The starting design is an antibody Fv whose heavy chain (HC) and light chain (LC) sit across several strands and two loops of an SRPBCC family protein from Planctomycetota. Every structure and binding outcome here comes from a computed prediction, not a measurement.

Target, possibly one domain of the protein: MVEREADGIWITLKEVIFAAPSEVAAAVATASGLCRWLAVIAEYPTEEGETLSISWDREWTHSTDVRVLAYECDRMNDGHARVKWEWFPTPLHEHSTPVELTVSPLPDKGGDTGGARVIVRHGPFLAIDGDLDAILPVADSAESWRWYLCNLRSVLEAKHDMRAIRPL

Starting design: VH: QVQLVQSGAEVKKPGASVKVSCKASGYTFTYYLIHWVRQAPGQGLEWVGWIRPHSGFPFYAQKFRGRVTMTRDTSISTAYMELSRLRSDDTAVYYCARGLTPESNNFFAYWGRGTLVTVSS VL: QAVLTQPPSVSGAPGQRVTISCTGSSSNSERLPAVHWYQQLPGTAPKLLIYGSSDRASGVPDRFSGSKSGTSASLAITGLQAEDEADYYCQSYFVRSKARVFGGGTQLTVL

Modelled complex:
């Protein structure tokens, strides 16, 4: 969902995943976890200010370096994680458009068997009104994150990586 | 057409600082990292680091940490590299460079013409 | 500490084929990542020739080709011409250090 908030335009995507909450938390908080659904190869430092590197291929020809802005994962075994990355730059404003992923267990399940909620927040995007060139990055980001969240669910619930059908 | 236009040659004494500029045109400046690469006379290429123009966040090669500062001014699409506490072995041509696409920043498709920095007493 | 090693010089006659090697040296079983190649004519900035080990940059003639196997990569130049006389550099990205590392360069002489 794309909405106007007080500080700009935000992408907010929510997904409920019926898998162990600790497994869902690890999927966003570890290099091996990211490689299940997002990255081909990842080098993931667990400290704020360090650089996360994601390769989109096996040879590091196409890759992304992003700064880790937050890493709050001490409760990962309980199905809680919060990570924040300085993601791909956009043309819209002078500030980065961070991506934040938050994982929490579903409130009514207790234990590690009931499922987890994943929330993706990407923004703020500034100065969008009436500018068609400013809209495209928001739309592209929302489409991409929705697709990858569907892949995360597919991997964790059905053991099926959608990337195997659609080349990266 | 992508262009990276660099500032002119500089002559400095040991212990001074130098600031080199790189003005980008022909593309959206904030979409791509700007890398800096140097070449001492008669020697090979050496990567110095990059800046992400969107956020102003830099990353420096380990050799240069503590002596290099990379900045930018997005209003004029210009990146800067400042090197402090200059030594004679900092004499080099300093290039700015850009990757091929926003996802292809591990190699350099576009280069400035270079800025000669000479450090001598 | 990743290092890319190139021969310091190679030579060939016009019309001949030359190859320039680029060998990675890592402290363990790390595979050599994609290797990129640059041509530097005297007094000019480097120019990208090959990226992703084998893809030619725009405008580069097909007599330039690249390949990679194991810890080594190779740039081949066929139909050697006088204007090919230049320095050639290989380069890779090493994720552990986040470093873009160049080889020491190879001076190509056309006889």
């Amino acid at each position: 969902m794309v909405e106007r908030e007080a500080d700009g335009i935000w992408i907010t995507l929510k997904e409920v995943i019926f898998a162990a909450p600790s497994e869902v938390a690890a999927a966003v908080a570890t290099a091996s976890g990211l490689c299940r659904w997002l990255a081909v190869i990842a080098e993931y430092p667990t400290e704020e200010g360090e650089t996360l590197s994601i390769s989109w291929d096996r040879e590091w020809t196409h890759s992304t370096d992003v700064r880790v802005l937050a890493y709050e994962c001490d409760r990962m075994n309980d199905g809680h994680a919060r990570v924040k990355w300085e993601w791909f730059p956009t043309p819209l404003h002078e500030h980065s458009t961070p991506v934040e992923l938050t994982v929490s267990p579903l409130p009514d399940k207790g234990g590690d068997t009931g499922g987890a909620r994943v929330i993706v927040r990407h923004g703020p995007f500034l100065a969008i009104d009436g500018d068609l060139d400013a809209i495209l990055p928001v739309a592209d980001s929302a489409e991409s994150w929705r697709w990858y969240l569907c892949n995360l669910r597919s991997v964790l619930e059905a053991k099926h990586d959608m990337r195997a059908i659609r080349p990266l | 057409q992508v262009q990276l236009v660099q500032s002119g040659a500089e002559v400095k004494k040991p212990g001074a600082s130098v600031k080199v500029s790189c003005k980008a045109s022909g593309y959206t400046f904030t979409y791509y990292l700007i890398h800096w690469v140097r070449q001492a006379p008669g020697q090979g290429l050496e990567w110095v680091g990059w800046i992400r123009p969107h956020s102003g966040f830099p990353f420096y090669a380990q050799k240069f940490r503590g002596r290099v500062t990379m900045t930018r001014d997005t209003s004029i699409s210009t990146a800067y590299m400042e090197l402090s506490r200059l030594r004679s072995d900092d004499t080099a041509v300093y290039y700015c460079a850009r990757g091929l696409t926003p996802e292809s920043n591990n190699f350099f498709a576009y280069w400035g013409r270079g800025t000669l920095v000479t450090v001598s007493s | 500490q990743a290092v890319l090693t190139q021969p310091p010089s190679v030579s060939g006659a016009p019309g001949q084929r030359v190859t320039i090697s680029c060998t990675g040296s890592s402290s363990n079983s790390e595979r050599l990542p994609a290797v990129h190649w640059y041509q530097q004519l005297p007094g000019t900035a480097p120019k990208l020739l090959i990226y992703g080990s084998s893809d030619r940059a725009s405008g580069v003639p097909d007599r330039f080709s690249g390949s990679k196997s194991g810890t080594s990569a190779s740039l081949a130049i066929t139909g050697l011409q006088a204007e090919d006389e230049a320095d050639y550099y290989c380069q890779s990205y090493f994720v552990r250090s986040k470093a873009r590392v160049f080889g020491g360069g190879t001076q190509l002489t056309v006889l």

Numbering runs sequentially along each chain. Binder residues carry HC or LC, and all others are the target's.

The light chain meets the loop around Glu59 and Trp60, and its CDR-L3 reaches the strands bearing Thr51, Ser53 and Asp65. CDR-H3 pairs with the backbone of Ser63, CDR-H2 covers Arg67, and both CDR-H1 and CDR-H2 touch the loop from Glu86 to Ser96. Each step below ranks a variant against the parent sequence, the best design up to that point.

## Step 1: HC W50H + HC N106M

HC Trp50 only grazes Asp65, while HC Asn106 hydrogen-bonds to Ser63 and the backbone of Trp60. What consequence does HC W50H + HC N106M have for binding?

Predicted binding becomes much weaker, and the pair is dropped. The variant has no reliably modelled position on the target. Methionine cannot reproduce the asparagine's hydrogen bonds, which is a plausible cause, but either substitution could be responsible.

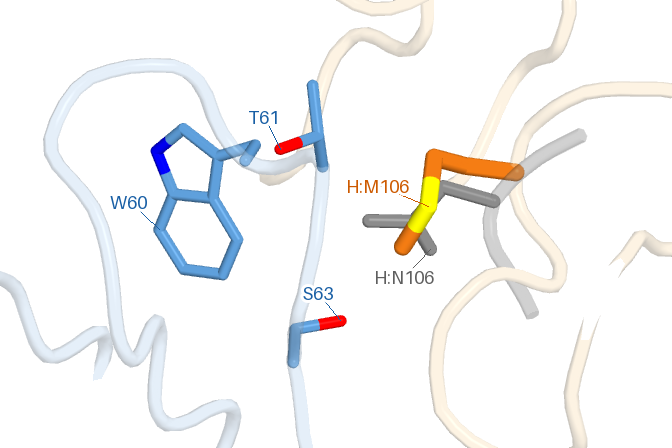
HC N106M beside target Trp60, Thr61 and Ser63, with the old side chain gray, the new one orange and the target's residues blue. Each close-up shows one of several predicted models, with close polar atoms joined by dashes; the text counts only contacts that most of the models share.

## Step 2: LC Y93K + LC K98E

In CDR-L3, LC Tyr93 hydrogen-bonds to Ser53 and Asp65 and rests against Trp60. LC Lys98 lies on Thr51 and also bonds to Ser53. Would LC Y93K + LC K98E leave the antibody binding any differently from the parent sequence?

Yes, it is predicted to bind far more weakly, so neither substitution stays. Its placement is too uncertain to give contacts. A new carboxylate near Glu43 and Asp65 may be repelled, though the two changes cannot be separated.

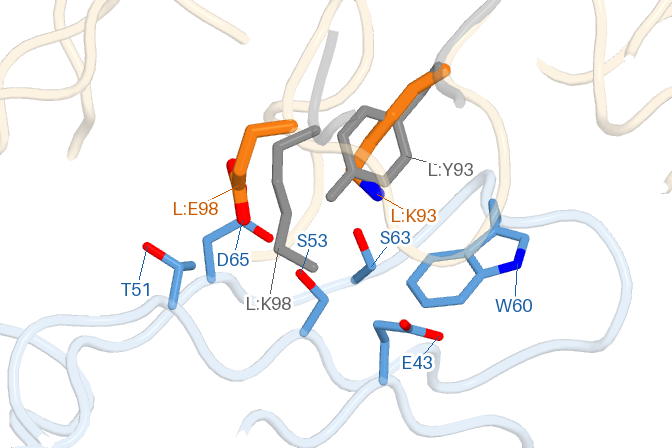
LC Y93K + LC K98E overlaid on the parent's pose, with target Glu43, Thr51, Ser53, Trp60 and Asp65.

## Step 3: LC A34T

LC Ala34, in CDR-L1, nestles against Glu59 and Thr61 and shares a backbone-to-backbone hydrogen bond with Glu59. Does LC A34T reduce how well the binder holds onto the target?

Yes, the predicted hold is greatly reduced, and alanine stays. No dependable bound arrangement emerges. With the two backbones so close, there is probably too little room for a branched side chain.

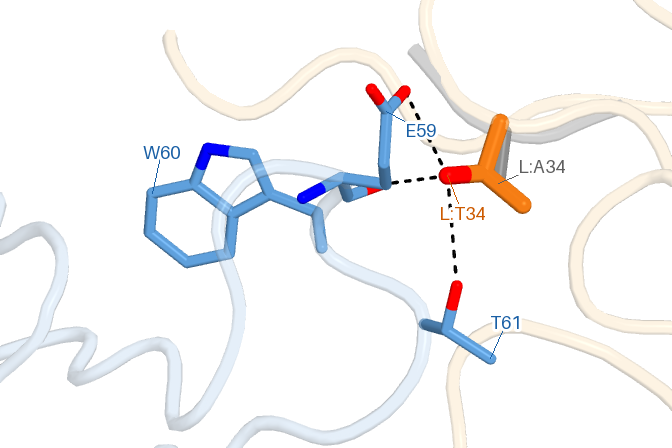
LC A34T with target Glu59, Trp60 and Thr61.

## Step 4: HC S104L

HC Ser104, in CDR-H3, hydrogen-bonds to His62. What does HC S104L do to binding?

Predicted binding is essentially unchanged, and the parent sequence stands. Leucine lies against Thr61 and His62, and HC Pro102 and HC Glu103 gain contact with Phe88, while LC Tyr93 loses its bond to Ser53. The added packing seems to offset the lost hydrogen bonds.

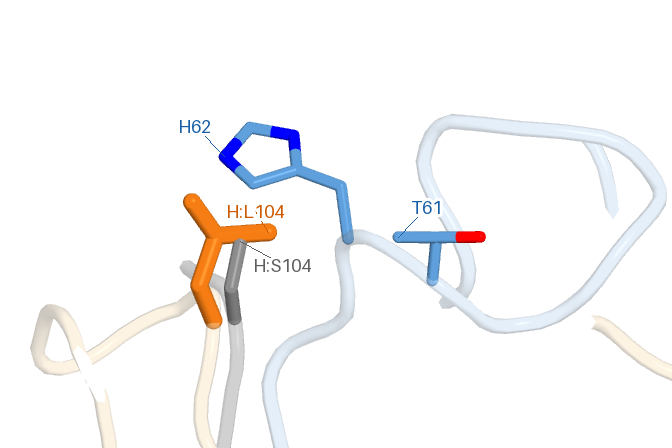
HC S104L with target Thr61 and His62.

## Step 5: LC A34Y

LC Ala34 still sits against Glu59 and Thr61. Would LC A34Y make the antibody bind any differently?

Yes, it is computed to bind much more weakly, and the substitution is set aside. The model cannot place this variant with confidence. As with threonine, crowding is the likely reason, since a ring could push the paired backbones apart.

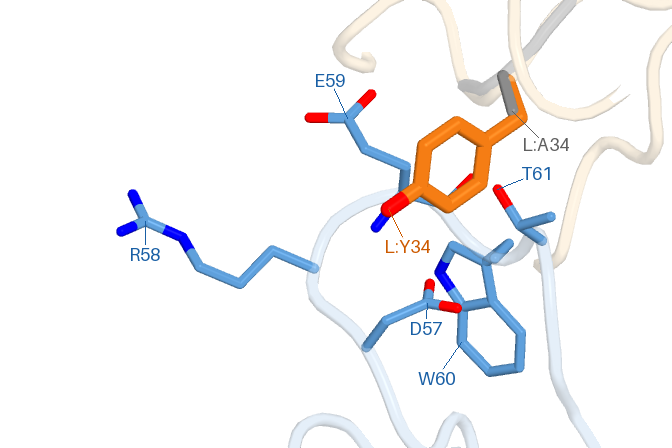
LC A34Y overlaid on the parent's pose, with the target stretch from Asp57 to Thr61.

## Step 6: LC Y93R

LC Tyr93 touches Trp60 and hydrogen-bonds to Ser53 and Asp65. Does LC Y93R loosen the binder's hold?

No, the predicted hold becomes firmer, and this variant becomes the parent sequence. Arginine keeps the Ser53 bond and the Trp60 contact, and it forms a salt bridge with Asp65. Its flat, positively charged end appears to do the ring's job while also complementing the acid. Lysine in step 2 is positive too, but it has a different shape and comes with a second substitution.

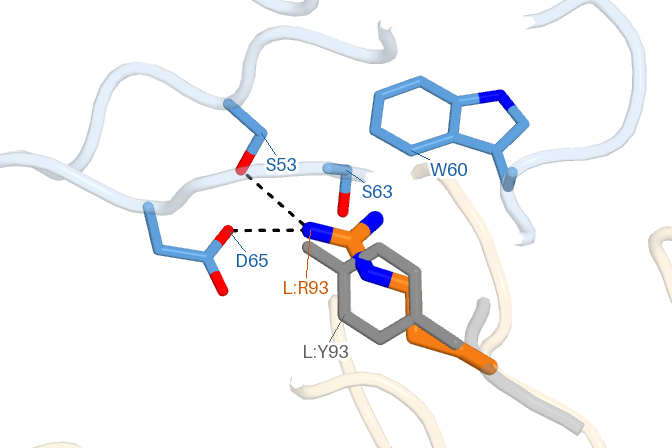
LC Y93R with target Ser53, Trp60, Ser63 and Asp65.

## Step 7: HC S104R + LC R93E

HC Ser104 bonds to His62, and LC Arg93 engages Ser53, Trp60 and Asp65. What consequence does HC S104R + LC R93E have for binding?

Binding is predicted to become far weaker, with no trustworthy structure for the complex, and the pair is discarded. Facing Asp65 with another acid probably turns attraction into repulsion, although the heavy-chain arginine may also contribute.

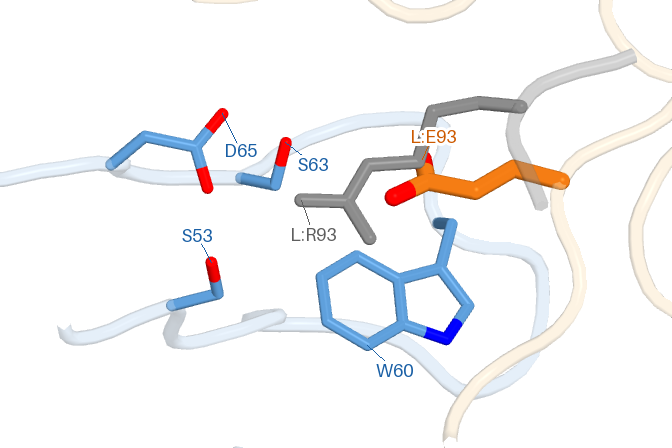
LC R93E with target Ser53, Trp60, Ser63 and Asp65.

## Step 8: HC N105H

HC Asn105, in CDR-H3, makes no consistent contact with the target. Would HC N105H leave the antibody binding any differently from the parent sequence?

Yes, more weakly according to the prediction, so it is not carried forward. Histidine touches Ser63 and Thr64 and hydrogen-bonds to the backbone of Ser63 and Asp65, while HC Thr28 gains contact with Pro91. These added contacts do not explain the decline.

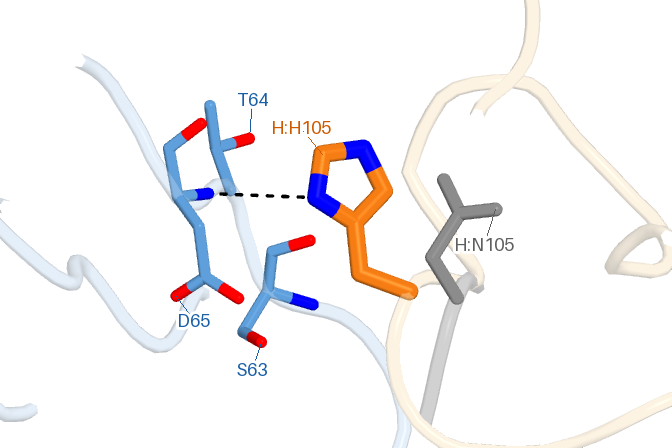
HC N105H with target Ser63, Thr64 and Asp65.

## Step 9: LC K98Y

LC Lys98 lies along Thr51 and hydrogen-bonds to Ser53. Does LC K98Y reduce the binder's hold on the target?

Yes, the modelled hold drops sharply, and lysine stays. Tyrosine spreads over Glu43, Thr51 and Ser53 and bonds to the Thr51 backbone, but the Ser53 hydrogen bond and the positive charge are gone. That bond or that charge may matter more than extra surface in this acidic neighborhood, which would also fit step 2.

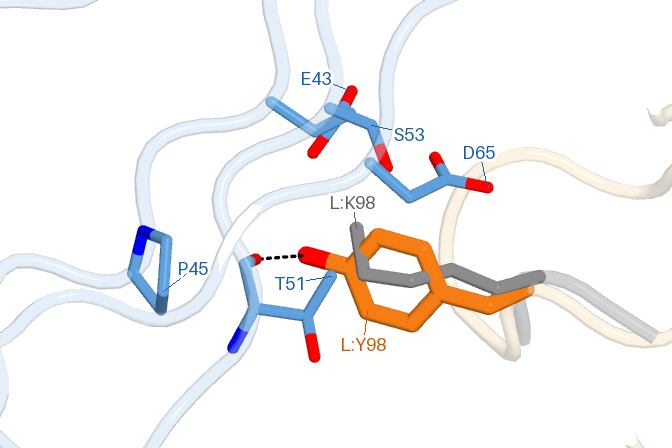
LC K98Y with target Glu43, Thr51, Ser53 and Asp65.

## Step 10: LC A34Y

In the parent sequence that now carries LC Arg93, LC Ala34 keeps its backbone bond to Glu59 and its fit against Glu59 and Thr61. What effect does LC A34Y have in this setting?

Predicted binding again becomes much weaker, without a credible bound position, and alanine is retained. The salt bridge in CDR-L3 apparently cannot make up for crowding in CDR-L1.

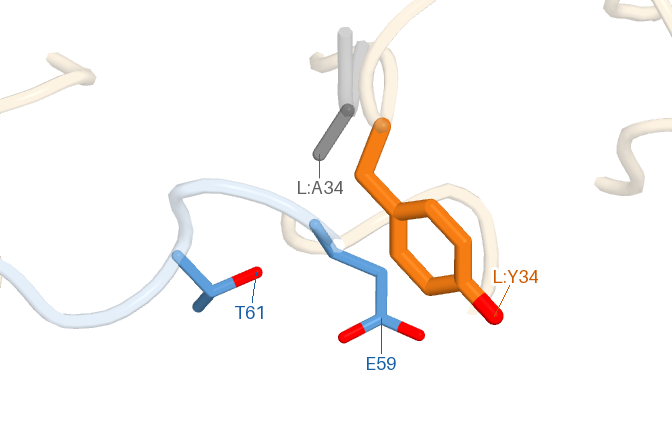
LC A34Y with target Glu59 and Thr61.

## Step 11: HC S55R + HC F57D

In CDR-H2, HC Ser55 hydrogen-bonds to Glu86 and HC Phe57 leans on Arg67. Would HC S55R + HC F57D change how well the antibody binds?

Yes, it is expected to bind far more weakly, and the parent sequence stands. HC Arg55 forms a salt bridge with Glu86, and HC Asp57 forms one with Arg67, but the new arginine also lies close to the like charge of Arg67. That repulsion, the loss of the ring, or both may outweigh the bridges.

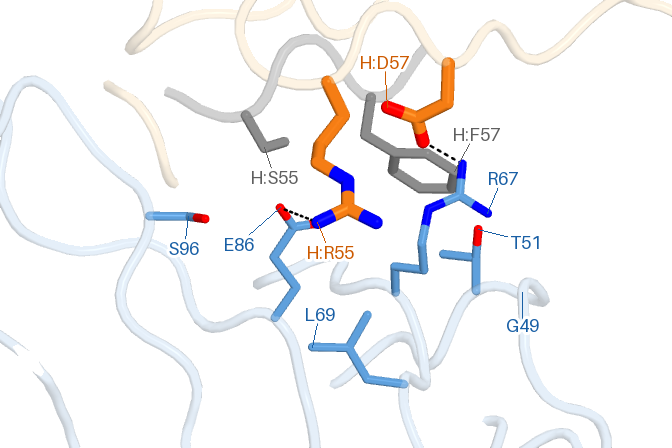
HC S55R + HC F57D with target Thr51, Arg67, Glu86 and Ser96.

## Step 12: HC N105I

HC Asn105 still has no steady partner on the target. Does HC N105I weaken the binder's hold?

No, the computed hold becomes firmer, and the substitution joins the parent sequence. Isoleucine lies along Ser63, Thr64 and Asp65. Elsewhere, LC Lys98 gains a bond to the Thr51 backbone, HC Ser104 loses its bond to His62, and LC Ala34 loses contact with Thr61. Histidine reaches this same strand in step 8, so the benefit probably depends on a nonpolar, branched side chain fitting it better.

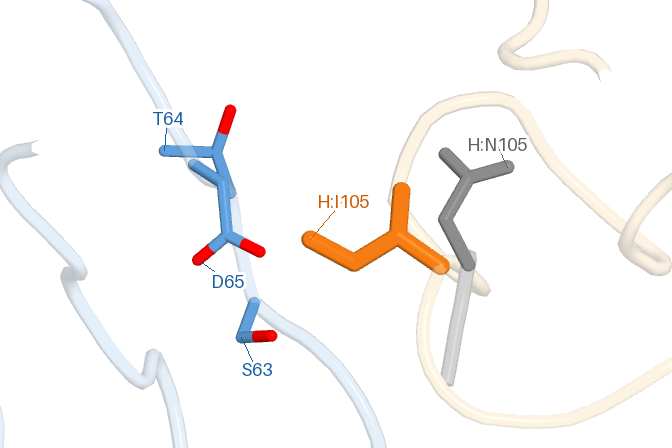
HC N105I with target Ser63, Thr64 and Asp65.

## Step 13: HC R52K + HC E103H

HC Arg52 bonds to the Asp65 backbone and touches Phe88. HC Glu103 hydrogen-bonds to Trp56 and pairs backbones with Ser63. What consequence does HC R52K + HC E103H have for binding?

Predicted binding becomes weaker, and neither is kept. Both bonds to the target backbone survive, and histidine bonds to Thr64 and touches Phe88. However, HC Lys52 lacks the Phe88 contact, the Trp56 bond disappears, and LC Lys98 loses its bond to Thr51. These losses may account for the result, but neither substitution is tested alone.

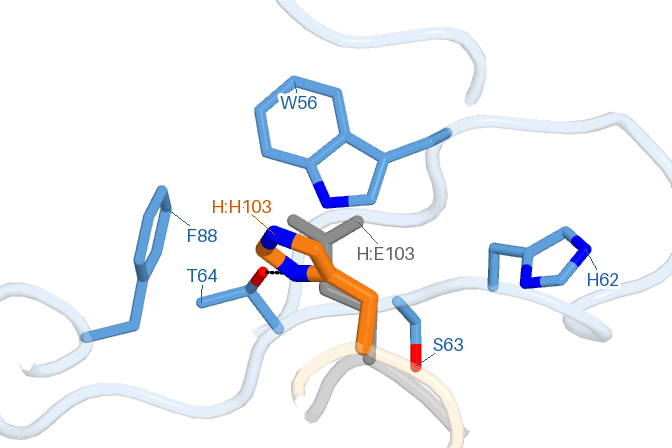
HC E103H with target Trp56, Ser63, Thr64 and Phe88.

## Step 14: HC Y31R + HC F57M

HC Tyr31, in CDR-H1, rests on Pro91, and HC Phe57 rests on Arg67. Would HC Y31R + HC F57M leave the antibody binding any differently?

Yes, it is modelled as binding more weakly, so both rings stay. Each new side chain touches the same partner as before. HC Ser104 and LC Ala34 regain His62 and Thr61, but HC Ser55 loses packing against Glu86, LC Lys98 loses its Thr51 bond, and LC Arg31 nears the like-charged Arg58. Flat rings may suit proline and arginine better than flexible chains do, though each substitution's share is unknown.

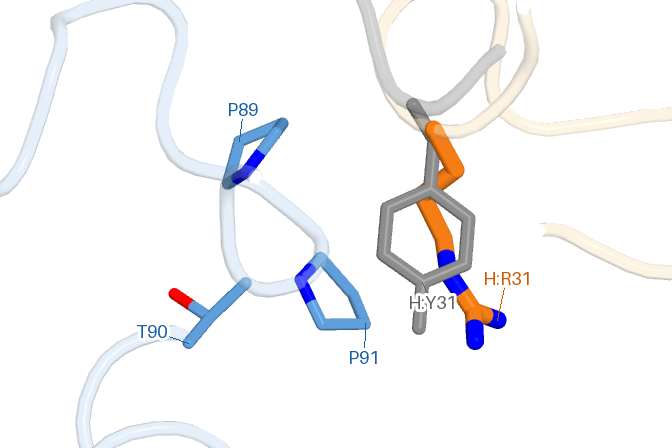
HC Y31R with target Pro89, Thr90 and Pro91.

## Step 15: HC I34M + LC P33V

HC Ile34, in CDR-H1, has no stable target contact, while LC Pro33, in CDR-L1, touches Trp60. Does HC I34M + LC P33V reduce how well the binder holds on?

No, the predicted hold becomes firmer, and both are carried forward. Valine touches Glu59 as well as Trp60, and methionine still makes no lasting contact. Valine may fit the target loop more closely, or methionine may adjust the heavy chain from within, so neither can take the credit alone.

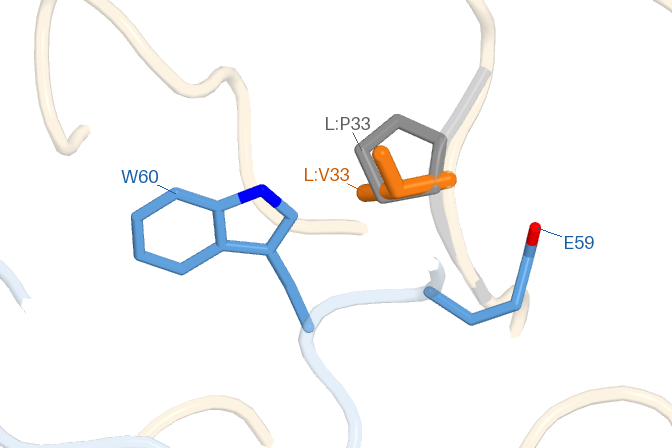
LC P33V with target Glu59 and Trp60.

## Step 16: HC F57E

HC Phe57 still lies against Arg67. What does HC F57E do to binding?

Computed binding becomes much weaker, and phenylalanine stays. Glutamate touches Arg67 but brings its negative charge close to Glu86. Contacts with Phe88, His62 and Thr61 return elsewhere, while HC Trp50 loses packing against Asp65, HC Ser55 loses packing against Glu86, and HC Glu103 loses its Trp56 bond. Repulsion and the missing ring probably both count, as every variant lacking this ring ranks below its parent.

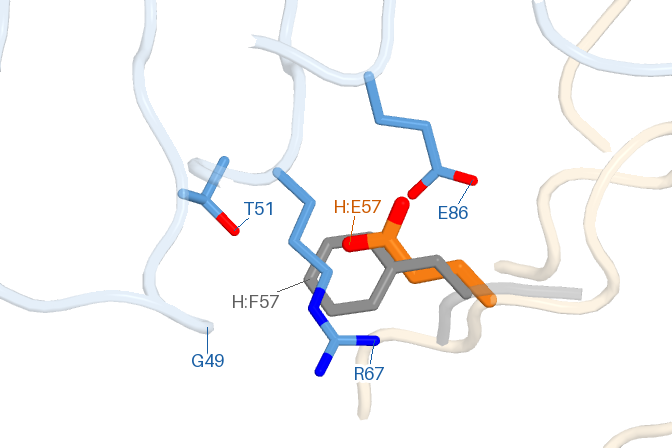
HC F57E with target Gly49, Thr51, Arg67 and Glu86.

## What the target wants

The best design is the variant from step 15, which carries LC Y93R + HC N105I + HC I34M + LC P33V. Its interface is modelled with confidence, and it is predicted to bind far better than the start.

Final design: VH: QVQLVQSGAEVKKPGASVKVSCKASGYTFTYYLMHWVRQAPGQGLEWVGWIRPHSGFPFYAQKFRGRVTMTRDTSISTAYMELSRLRSDDTAVYYCARGLTPESINFFAYWGRGTLVTVSS VL: QAVLTQPPSVSGAPGQRVTISCTGSSSNSERLVAVHWYQQLPGTAPKLLIYGSSDRASGVPDRFSGSKSGTSASLAITGLQAEDEADYYCQSRFVRSKARVFGGGTQLTVL

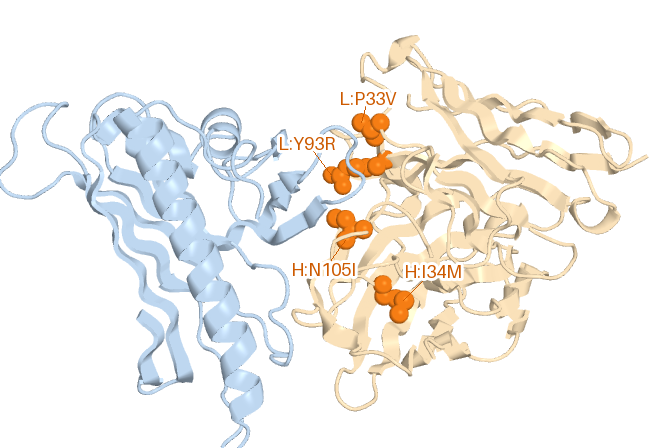
The whole final complex, with the target pale blue, the binder pale orange and the side chains that differ from the start as orange spheres.

The predictions favor positive charge facing the target's acids: LC Arg93 and LC Arg100 at Asp65, and LC Arg31 and the framework residue LC Lys68 at Glu59. They also favor keeping LC Lys98 on Thr51 and Ser53. Along the strand from Ser63 to Asp65, they prefer nonpolar HC Ile105 amid the hydrogen bonds of HC Arg52, HC Glu103 and HC Asn106, while HC position 104 accepts serine or leucine.

At the Glu59 loop, the favored arrangement is small LC Ala34 for close backbone pairing, with LC Val33 and LC Val95 against Trp60. On the heavy-chain side it is rings: HC Phe57 on Arg67 and, on less direct evidence, HC Tyr31 on Pro91 and HC His54 on Pro89 and His95.

The predictions argue against bulk at LC position 34, tyrosine at LC position 98, histidine at HC position 105, and an acid at HC position 57 or, probably, LC positions 93 and 98. Extra hydrogen bonds or salt bridges are not enough to improve predicted binding here, and they seem to help only when the side chain also suits the local shape and the neighboring charges.